The target is a RING-type E3 ubiquitin transferase from Gallus gallus.

Target sequence: MEAALDTRCPVCLDNWDSAAYTMPCCHQFCFPCIQRWTSTRPQCPLCKQAVESIIHTVGPLSSVSNSTMEIK

Starting antibody Fv, with heavy and light chains each numbered sequentially: VH: EVQLQQSGTVLARPGASVKMSCEASGYTFTDYILHWVKQRPGQGLEWIGAIDPEINDISYIQKFKGKAKLTAVTSTTSVYMELSSLTNEDSAVYYCTLDSYDSDSFYWGQGTLVTVSA VL: EIVLTQSPVTLSVTPGDSVSLSCRASRDYYIPLHWFQQTSHESPRLLIKYASELESGIPSRFSGSGSGTDFTLSINSVETEDFGMYFCQQDVAFRSTFGGGTKLEIK

This is the structural model for those sequences.
């Protein structure tokens, strides 16, 4: 159950600066951390499933949108 | 099946160094991390650090920085740990564990007993 | 550093009893929590991964539950081969810590 979890990133242990989700496992990280992580290890830091893409937020708070980063 | 074979028992003097090995077999790896764990008699398990031998990415818990040194031999499935400036506190069994991304499981070696005595 | 606190330190039971072992994490975010068994003179073996997923080959009398900061390993009807040490482990970002262990011993 994810509802009781802190908003802190599991990799850096700081609060989210820029939320990102790994696909297909849908785990949440800050974008800089998961981007750097997957550049060397294409597996989720929590469940070890292969990360096919990262969905992350872009833009200012008033016009936030999502973007997809593909992982090889 | 996956097997981790560790080097044999070490008897050492205080102040010396020891280098122990861990060799994986029976597994076709694409991605894995190899961890080292310490267990003193009658005590729990203590994580020392890990190495990704493919990219030579190494991490240590703070307590073991400067004490332990992890290395891997290119093109083999062998990883080594060197412990320096040995003291009685270093007497323990040291395990290597293979953290396999492929099988999403952990495999343990049989342990290497290190005894440090004056 | 994520600290894992296991309780009780020792649990004395008779074969056939059902027991629960506790592991509490120092952080209140999702952690991948695993359980290992170590019987005398042997390397630990994995029992439960990701709090509740039974490892292949492990008897179904073992089960895990919990989330957030509180995790439980349950053994339904303890058998003689189950006596030994039990450790919880977290491995966020492939950096591990272990709990101090619970000794399951015969009463």
């Amino acid at each position: 159950m994810e509802a009781a979890l802190d908003t802190r990133c599991p990799v850096c242990l700081d609060n989210w600066d820029s939320a990102a989700y790994t696909m297909p496992c849908c785990h949440q990280f800050c974008f800089p951390c998961i981007q750097r992580w997957t550049s060397t290890r294409p597996q989720c830091p929590l469940c070890k499933q292969a990360v096919e893409s990262i969905i992350h937020t872009v833009g200012p708070l008033s016009s936030v949108s999502n973007s997809t980063m593909e992982i090889k | 099946e996956v097997q981790l074979q560790q080097s044999g028992t070490v008897l050492a003097r205080p102040g010396a160094s020891v280098k122990m090995s861990c060799e994986a077999s029976g597994y076709t790896f694409t991605d894995y991390i190899l961890h080292w764990v310490k267990q003193r008699p009658g005590q729990g398990l203590e994580w020392i650090g890990a190495i990704d031998p493919e990219i030579n990415d190494i991490s240590y818990i703070q307590k073991f920085k400067g004490k332990a040194k992890l290395t891997a031999v290119t093109s083999t499935t062998s990883v080594y740990m060197e412990l320096s400036s040995l003291t009685n506190e270093d007497s323990a069994v040291y395990y290597c564990t293979l953290d396999s991304y492929d099988s999403d499981s952990f495999y343990w070696g049989q342990g290497t007993l290190v005894t440090v005595s004056a | 550093e994520i600290v894992l606190t296991q309780s009780p330190v020792t649990l004395s039971v008779t074969p056939g009893d059902s027991v629960s072992l506790s592991c509490r994490a120092s952080r209140d975010y999702y952690i991948p929590l695993h359980w290992f068994q170590q019987t005398s003179h042997e390397s630990p073996r994995l029992l439960i991964k990701y709090a509740s997923e039974l490892e292949s080959g492990i008897p179904s009398r073992f089960s895990g539950s919990g989330s957030g900061t509180d995790f439980t390993l349950s053994i339904n009807s303890v058998e003689t081969e189950d006596f030994g040490m039990y450790f919880c482990q977290q491995d966020v970002a492939f950096r591990s810590t272990f709990g101090g262990g619970t000794k399951l011993e015969i009463k």

All structures and binding effects described here are predicted by computation, not measured in a laboratory.

## Trial 1: heavy D31N + light Y30E

Heavy D31, in CDR-H1, grazes target Q43, and light Y30, in CDR-L1, rests against target L46. The variant looks like neither a better nor a worse predicted binder than the starting design, which is kept.

Heavy N31 finds no lasting partner, and light E30 only brushes target H27 and L46. Glutamate is a poor cover for leucine, so either this contact matters little or the two substitutions offset each other.

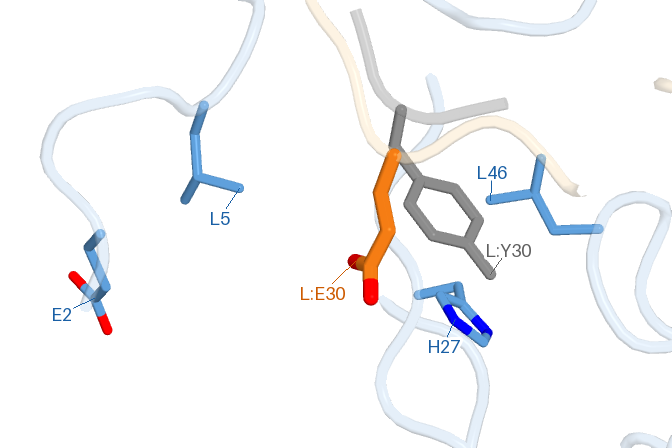
Light Y30E near target H27 and L46, with the old side chain in gray, the new one in orange and target residues in blue. The close-ups each come from a single predicted structure, whose polar contacts are dashed; the text follows the consensus of the predictions, so the two can differ.

## Trial 2: heavy Y101W + light Y29D

Heavy Y101, in CDR-H3, lies against target Q43, while light Y29 covers target D6, P10 and L13. The change is predicted to help binding, and this variant becomes the best design so far.

Heavy W101 reaches target R41 as well as Q43. Light D29 gives up the tyrosine's contacts, but light R27 gains a hydrogen bond to the backbone of target R8. The broad indole ring, well suited to lying against arginine, is a plausible source of the gain, though neither substitution is tested alone.

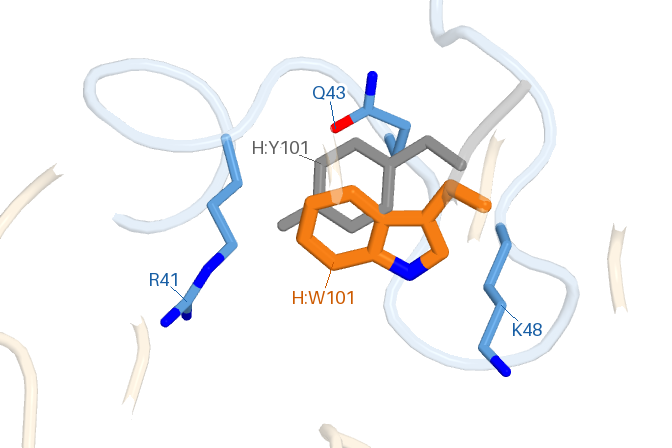
Heavy Y101W beside target R41, Q43 and K48.

## Trial 3: light P32L + light Y50R

Light P32 sits against target L46. Light Y50, in CDR-L2, lies on target C47 and hydrogen-bonds to its backbone. Modelled binding moves sharply downward relative to the best design so far, and both substitutions are dropped.

No reliable complex emerges, so the new contacts are unknown. Leucine may crowd a space that fits proline, and arginine may be unwelcome near the positive target K48.

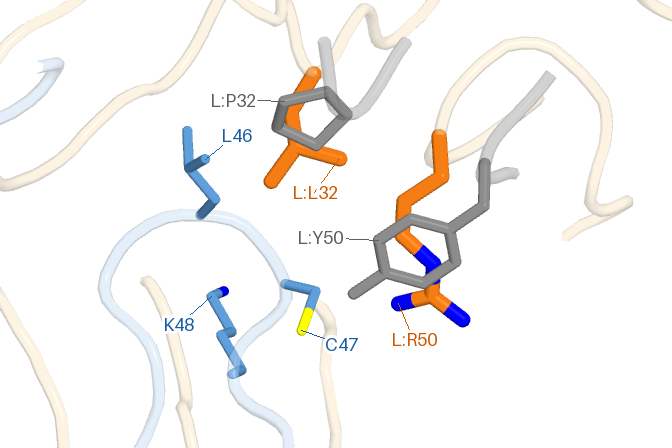
Light Y50R and light P32L near target L46, C47 and K48.

## Trial 4: light Y30E + light F94P

Light Y30 touches target H27 and L46, and light F94, in CDR-L3, meets target W37, R41 and K48. The variant looks like a worse predicted binder than the best design so far and is set aside.

Its placement on the target is uncertain. Light Y30E was tolerated in trial 1, which casts suspicion on the proline and its constraint on the loop backbone, although the accompanying residues differ.

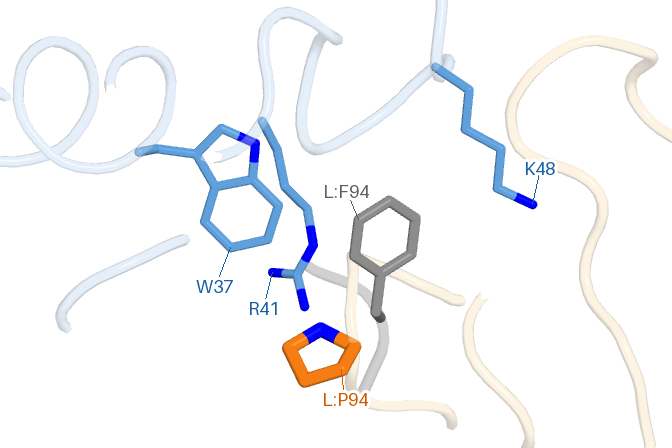
Light F94P, with the variant laid onto the earlier design's pose, near target W37, R41 and K48.

## Trial 5: heavy I55R + light R95K

Heavy I55, in CDR-H2, lightly touches target T40 and R41, and light R95 hydrogen-bonds to the backbone of target P10. The change is neutral for predicted binding and is not kept.

The antibody shifts. Heavy R55 lies along target T40 and R41 and bonds to the T40 backbone, while light K95 bonds to the backbone of target V11. Target R41 trades its salt bridge with heavy D57 for one with heavy D31. Repulsion between heavy R55 and target R41 may cancel the benefit of the added contact.

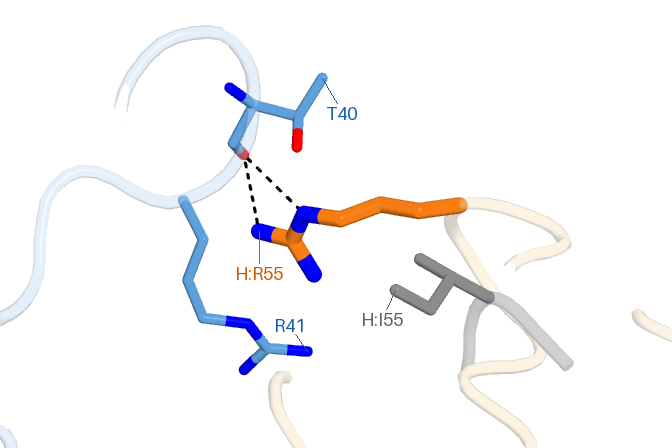
Heavy I55R beside target T40 and R41.

## Trial 6: heavy E54Q

Heavy E54, in CDR-H2, has no persistent contact with the target. In the model, binding moves downward relative to the best design so far, so the glutamate stays.

The variant has no dependable pose. Removing a negative charge might weaken attraction toward target R41 in this setting, but the contacts do not explain the result.

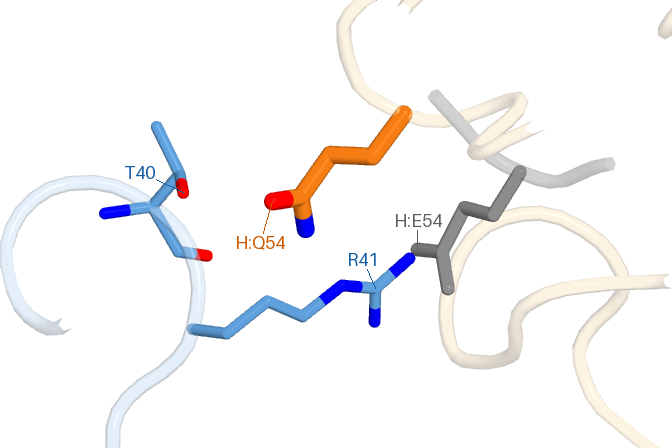
Heavy E54Q with target T40 and R41.

## Trial 7: heavy D31N + heavy S103D

Neither heavy D31 nor heavy S103, in CDR-H3, holds a steady contact at this stage. The variant looks like a better predicted binder and becomes the best design so far.

In a shifted pose, heavy N31 hydrogen-bonds to target R41 and Q43, as suits an amide that can both donate and accept. Heavy W101 adds contact with target W37 and a backbone hydrogen bond to Q43, and heavy I55 settles on target T40. Heavy D57 loses its salt bridge to target R41.

Heavy D103 has no stable partner, yet heavy N31 made no such bonds in trial 1, so the gain may depend on the combination.

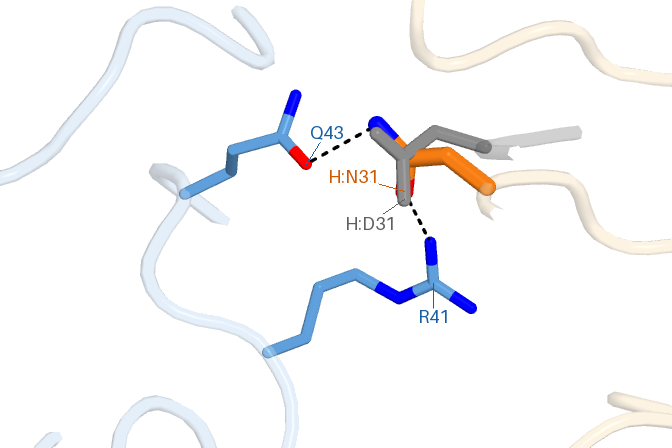
Heavy D31N beside target R41 and Q43.

## Trial 8: heavy Y32V + light D29A

Heavy Y32 skims target R41, and light D29 now has faint contact with target R8, P10 and L13. The change is expected to hurt binding and is discarded.

Neither smaller residue stays in touch with the target. Some contacts form elsewhere, including a salt bridge from heavy D57 to target R36, but heavy N31 loses both its hydrogen bonds. The neighboring tyrosine may help hold that asparagine in place.

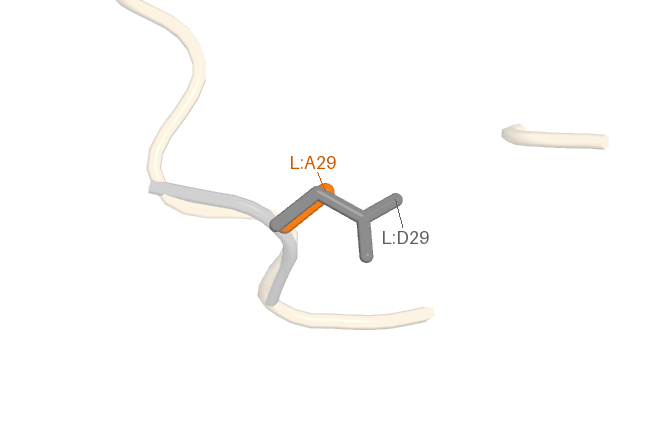
Light D29A, with the old binder laid onto the new pose and no target residue close enough to be drawn.

## Trial 9: light Y50W

Light Y50 still rests on target C47 and bonds to its backbone. Computed binding moves downward relative to the best design so far, and the tyrosine is retained.

Light W50 spreads across target L46, C47 and K48, but the hydrogen bond disappears. This single substitution suggests that a well-placed hydroxyl is worth more here than a larger ring.

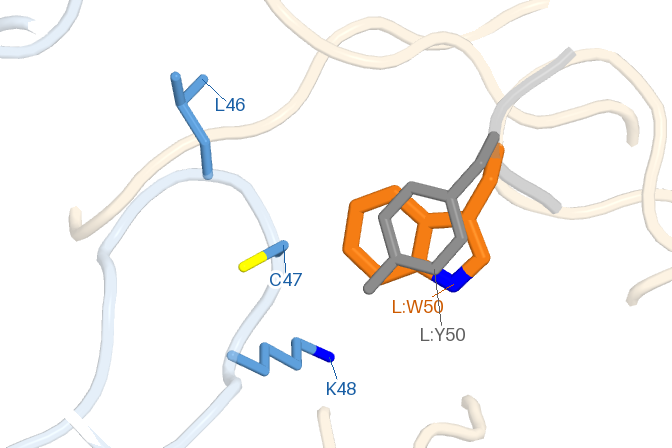
Light Y50W against target L46, C47 and K48.

## Trial 10: heavy I33Y + heavy D99T

Heavy I33, in CDR-H1, leans on target R41, and heavy D99, in CDR-H3, forms a salt bridge with target K48. The variant looks like a far worse predicted binder than the best design so far and is abandoned.

The model cannot place it with confidence. Threonine cannot balance the lysine's charge, and tyrosine may be too bulky beside the arginine. Either or both could be responsible.

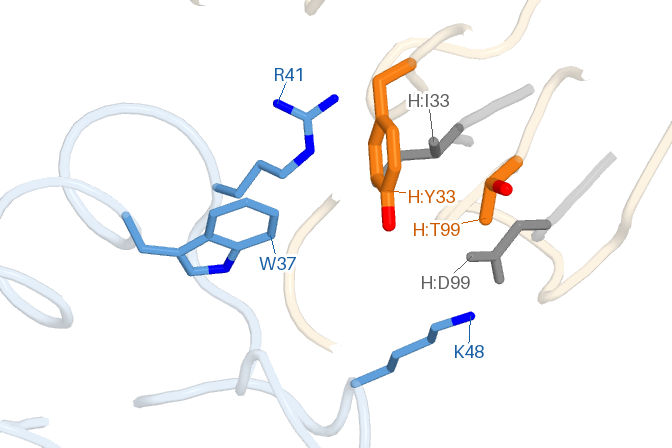
Heavy I33Y and heavy D99T near target W37, R41 and K48.

## Trial 11: light R27N + light D91H

Light R27, in CDR-L1, sits close to the like-charged target R8, and light D91, in CDR-L3, only just reaches target K48. The change is predicted to be neutral for binding and is not carried forward.

Light N27 grazes target R8, and light H91 has no regular partner. Heavy S100 and D104 add contacts with target K48, while light V92 leaves target P10. Relief of the repulsion may be offset by small losses.

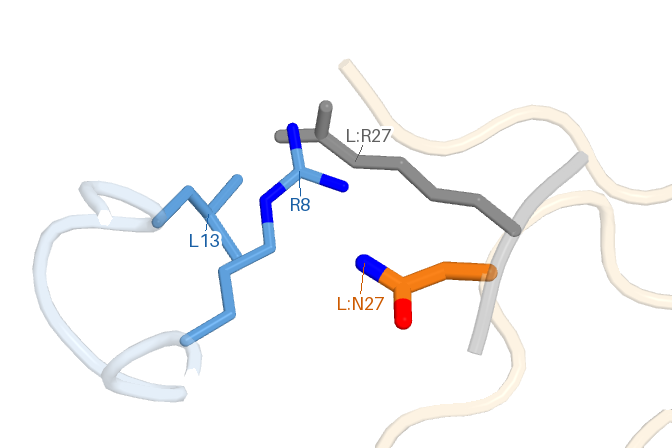
Light R27N near target R8 and L13.

## Trial 12: heavy W101F + light V92L

Heavy W101 now spans target W37, R41, Q43, C44, P45 and K48, with a backbone hydrogen bond to Q43. Light V92 nestles against target P10, P45 and L46. Modelled binding moves downward relative to the best design so far, so neither substitution is kept.

Heavy F101 reaches only target Q43 and K48, and light L92 loses target P45. The pose shifts, breaking the links from heavy N31 to target R41 and from heavy D104 to target K48, though heavy D57 regains its salt bridge. Phenylalanine is probably too small for this site, but the leucine may share the blame.

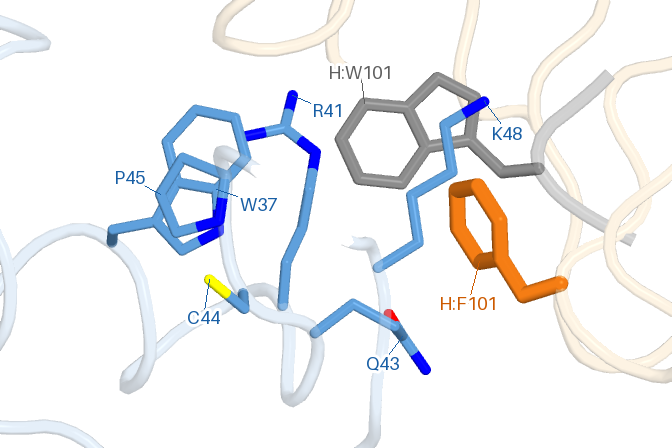
Heavy W101F among target W37, R41, Q43, C44, P45 and K48.

## Trial 13: heavy E54Q + light R27Y

Heavy E54 remains without a steady partner, and light R27 still faces the positive charge of target R8. The variant looks like a better predicted binder and becomes the best design so far.

Light Y27 covers target D6, R8, P10 and L13 and hydrogen-bonds to the R8 backbone. Light S26 and D28 add backbone hydrogen bonds to target R8 and D6, respectively, although heavy W101 loses some contacts.

Heavy Q54 remains unengaged and was unfavorable alone in trial 6, so the tyrosine is the likelier contributor. Like the asparagine of trial 11 it removes a repulsion, but it also supplies a broad packing surface.

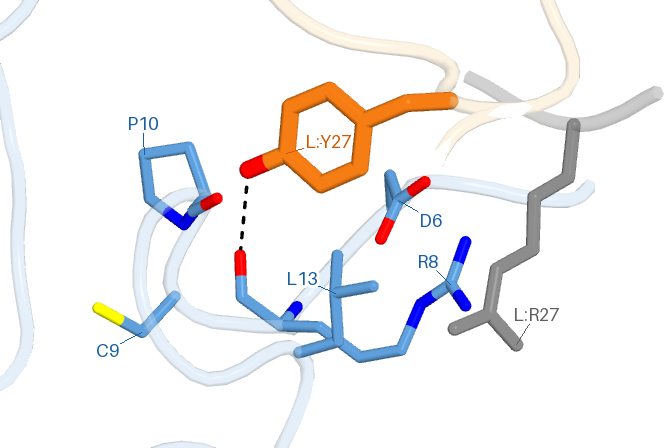
Light R27Y beside target D6, R8, C9, P10 and L13.

## Trial 14: heavy D57E

Heavy D57, in CDR-H2, has no lasting target contact in this design. The change is neutral for computed binding, and the aspartate stays.

Heavy E57 finds no partner either, and contacts elsewhere change little. Lengthening an acid probably achieves nothing unless it brings the charge to a partner.

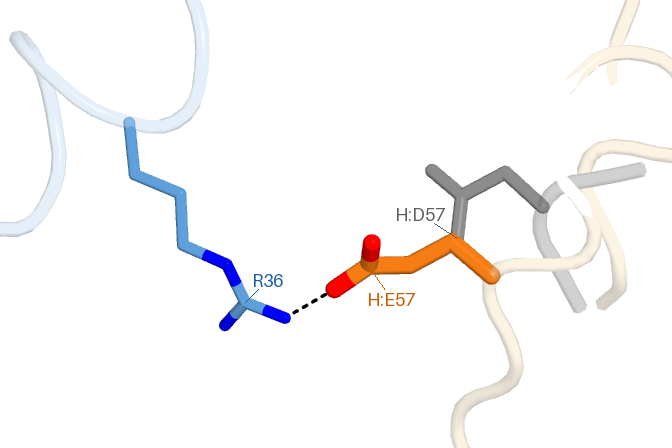
Heavy D57E with target R36.

## Trial 15: light Y27A + light Y50I

Light Y27 lies across target D6, R8, P10 and L13 and bonds to the R8 backbone, while light Y50 rests on target C47. Predicted binding moves steeply downward relative to the best design so far, and both tyrosines are retained.

Light A27 scarcely reaches target R8, and light I50 loses contact. As the pose shifts, heavy W101 recovers its contacts, but light S26 and D28 lose their backbone hydrogen bonds. Two aromatic anchors seem to go at once, and their shares of the loss cannot be separated.

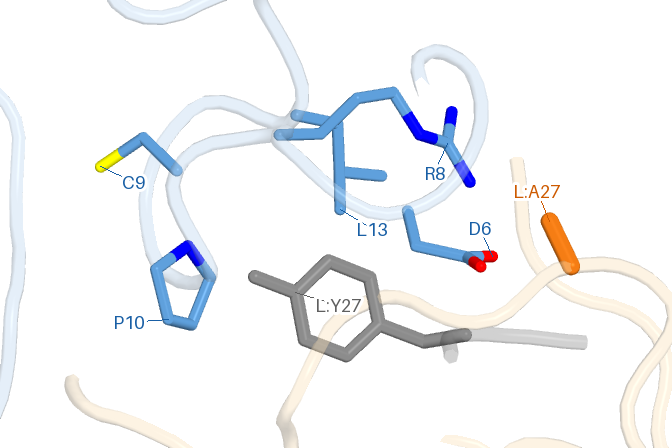
Light Y27A near target D6, R8, C9, P10 and L13.

## Trial 16: light F94I

Light F94 now touches only target W37. The variant looks like a better predicted binder than the best design so far and replaces it.

Light I94 makes only slight contact with target W37, but heavy W101 regains target C44 and P45 and its backbone hydrogen bond to Q43. The benefit appears indirect: a smaller side chain may let the tryptophan settle, without the backbone constraint of the proline in trial 4.

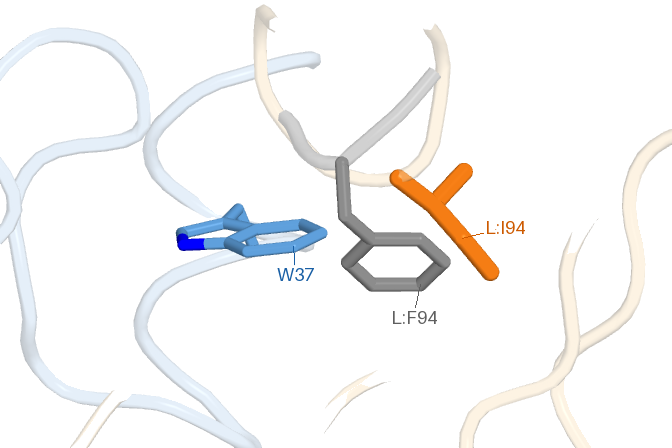
Light F94I beside target W37.

## The final design and the target's preferences

The best design overall comes from trial 16 and carries heavy D31N + E54Q + Y101W + S103D and light R27Y + Y29D + F94I. It is predicted to bind far better than the starting design, with a confidently modelled interface.

Final sequence: VH: EVQLQQSGTVLARPGASVKMSCEASGYTFTNYILHWVKQRPGQGLEWIGAIDPQINDISYIQKFKGKAKLTAVTSTTSVYMELSSLTNEDSAVYYCTLDSWDDDSFYWGQGTLVTVSA VL: EIVLTQSPVTLSVTPGDSVSLSCRASYDDYIPLHWFQQTSHESPRLLIKYASELESGIPSRFSGSGSGTDFTLSINSVETEDFGMYFCQQDVAIRSTFGGGTKLEIK

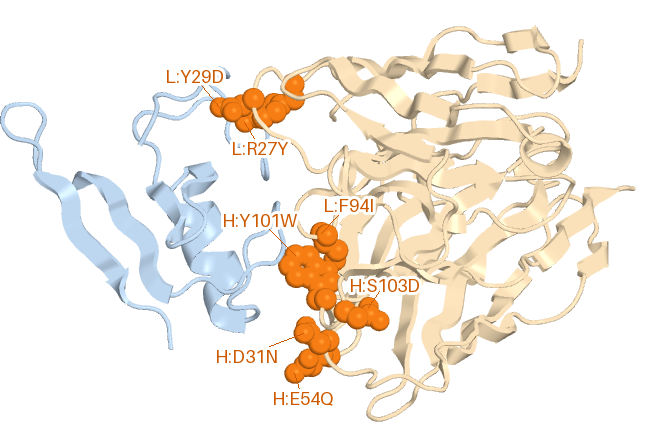
The whole final complex, with the target in pale blue, the binder in pale orange and side chains that differ from the start as orange spheres.

The predictions favor aromatic anchors matched to their sites. Tryptophan at heavy 101 spans the surface around target W37, Q43 and P45. Tyrosine at light 27 covers target D6, R8, P10 and L13, and tyrosine at light 50 bonds to the backbone of target C47. Between them, compact light P32 and V92 meet target L46, and light A93 pairs its backbone with that of target P45. At light 94, isoleucine is preferred to phenylalanine.

The favored design also gives the target's basic residues acidic or polar partners. Target K48 forms salt bridges with heavy D99, heavy D104 and light D91, although light 91 appears replaceable. Target R41 is held by a salt bridge from heavy D52, a hydrogen bond from heavy N31 and packing from heavy I33.

The predictions argue against shrinking the anchors or putting tryptophan at light 50, and positive charges beside target R8 or R41 show no advantage. With less certainty, since these substitutions came in pairs, they discourage proline at light 94, extra bulk at heavy 33 or light 32, and removal of heavy Y32 or D99.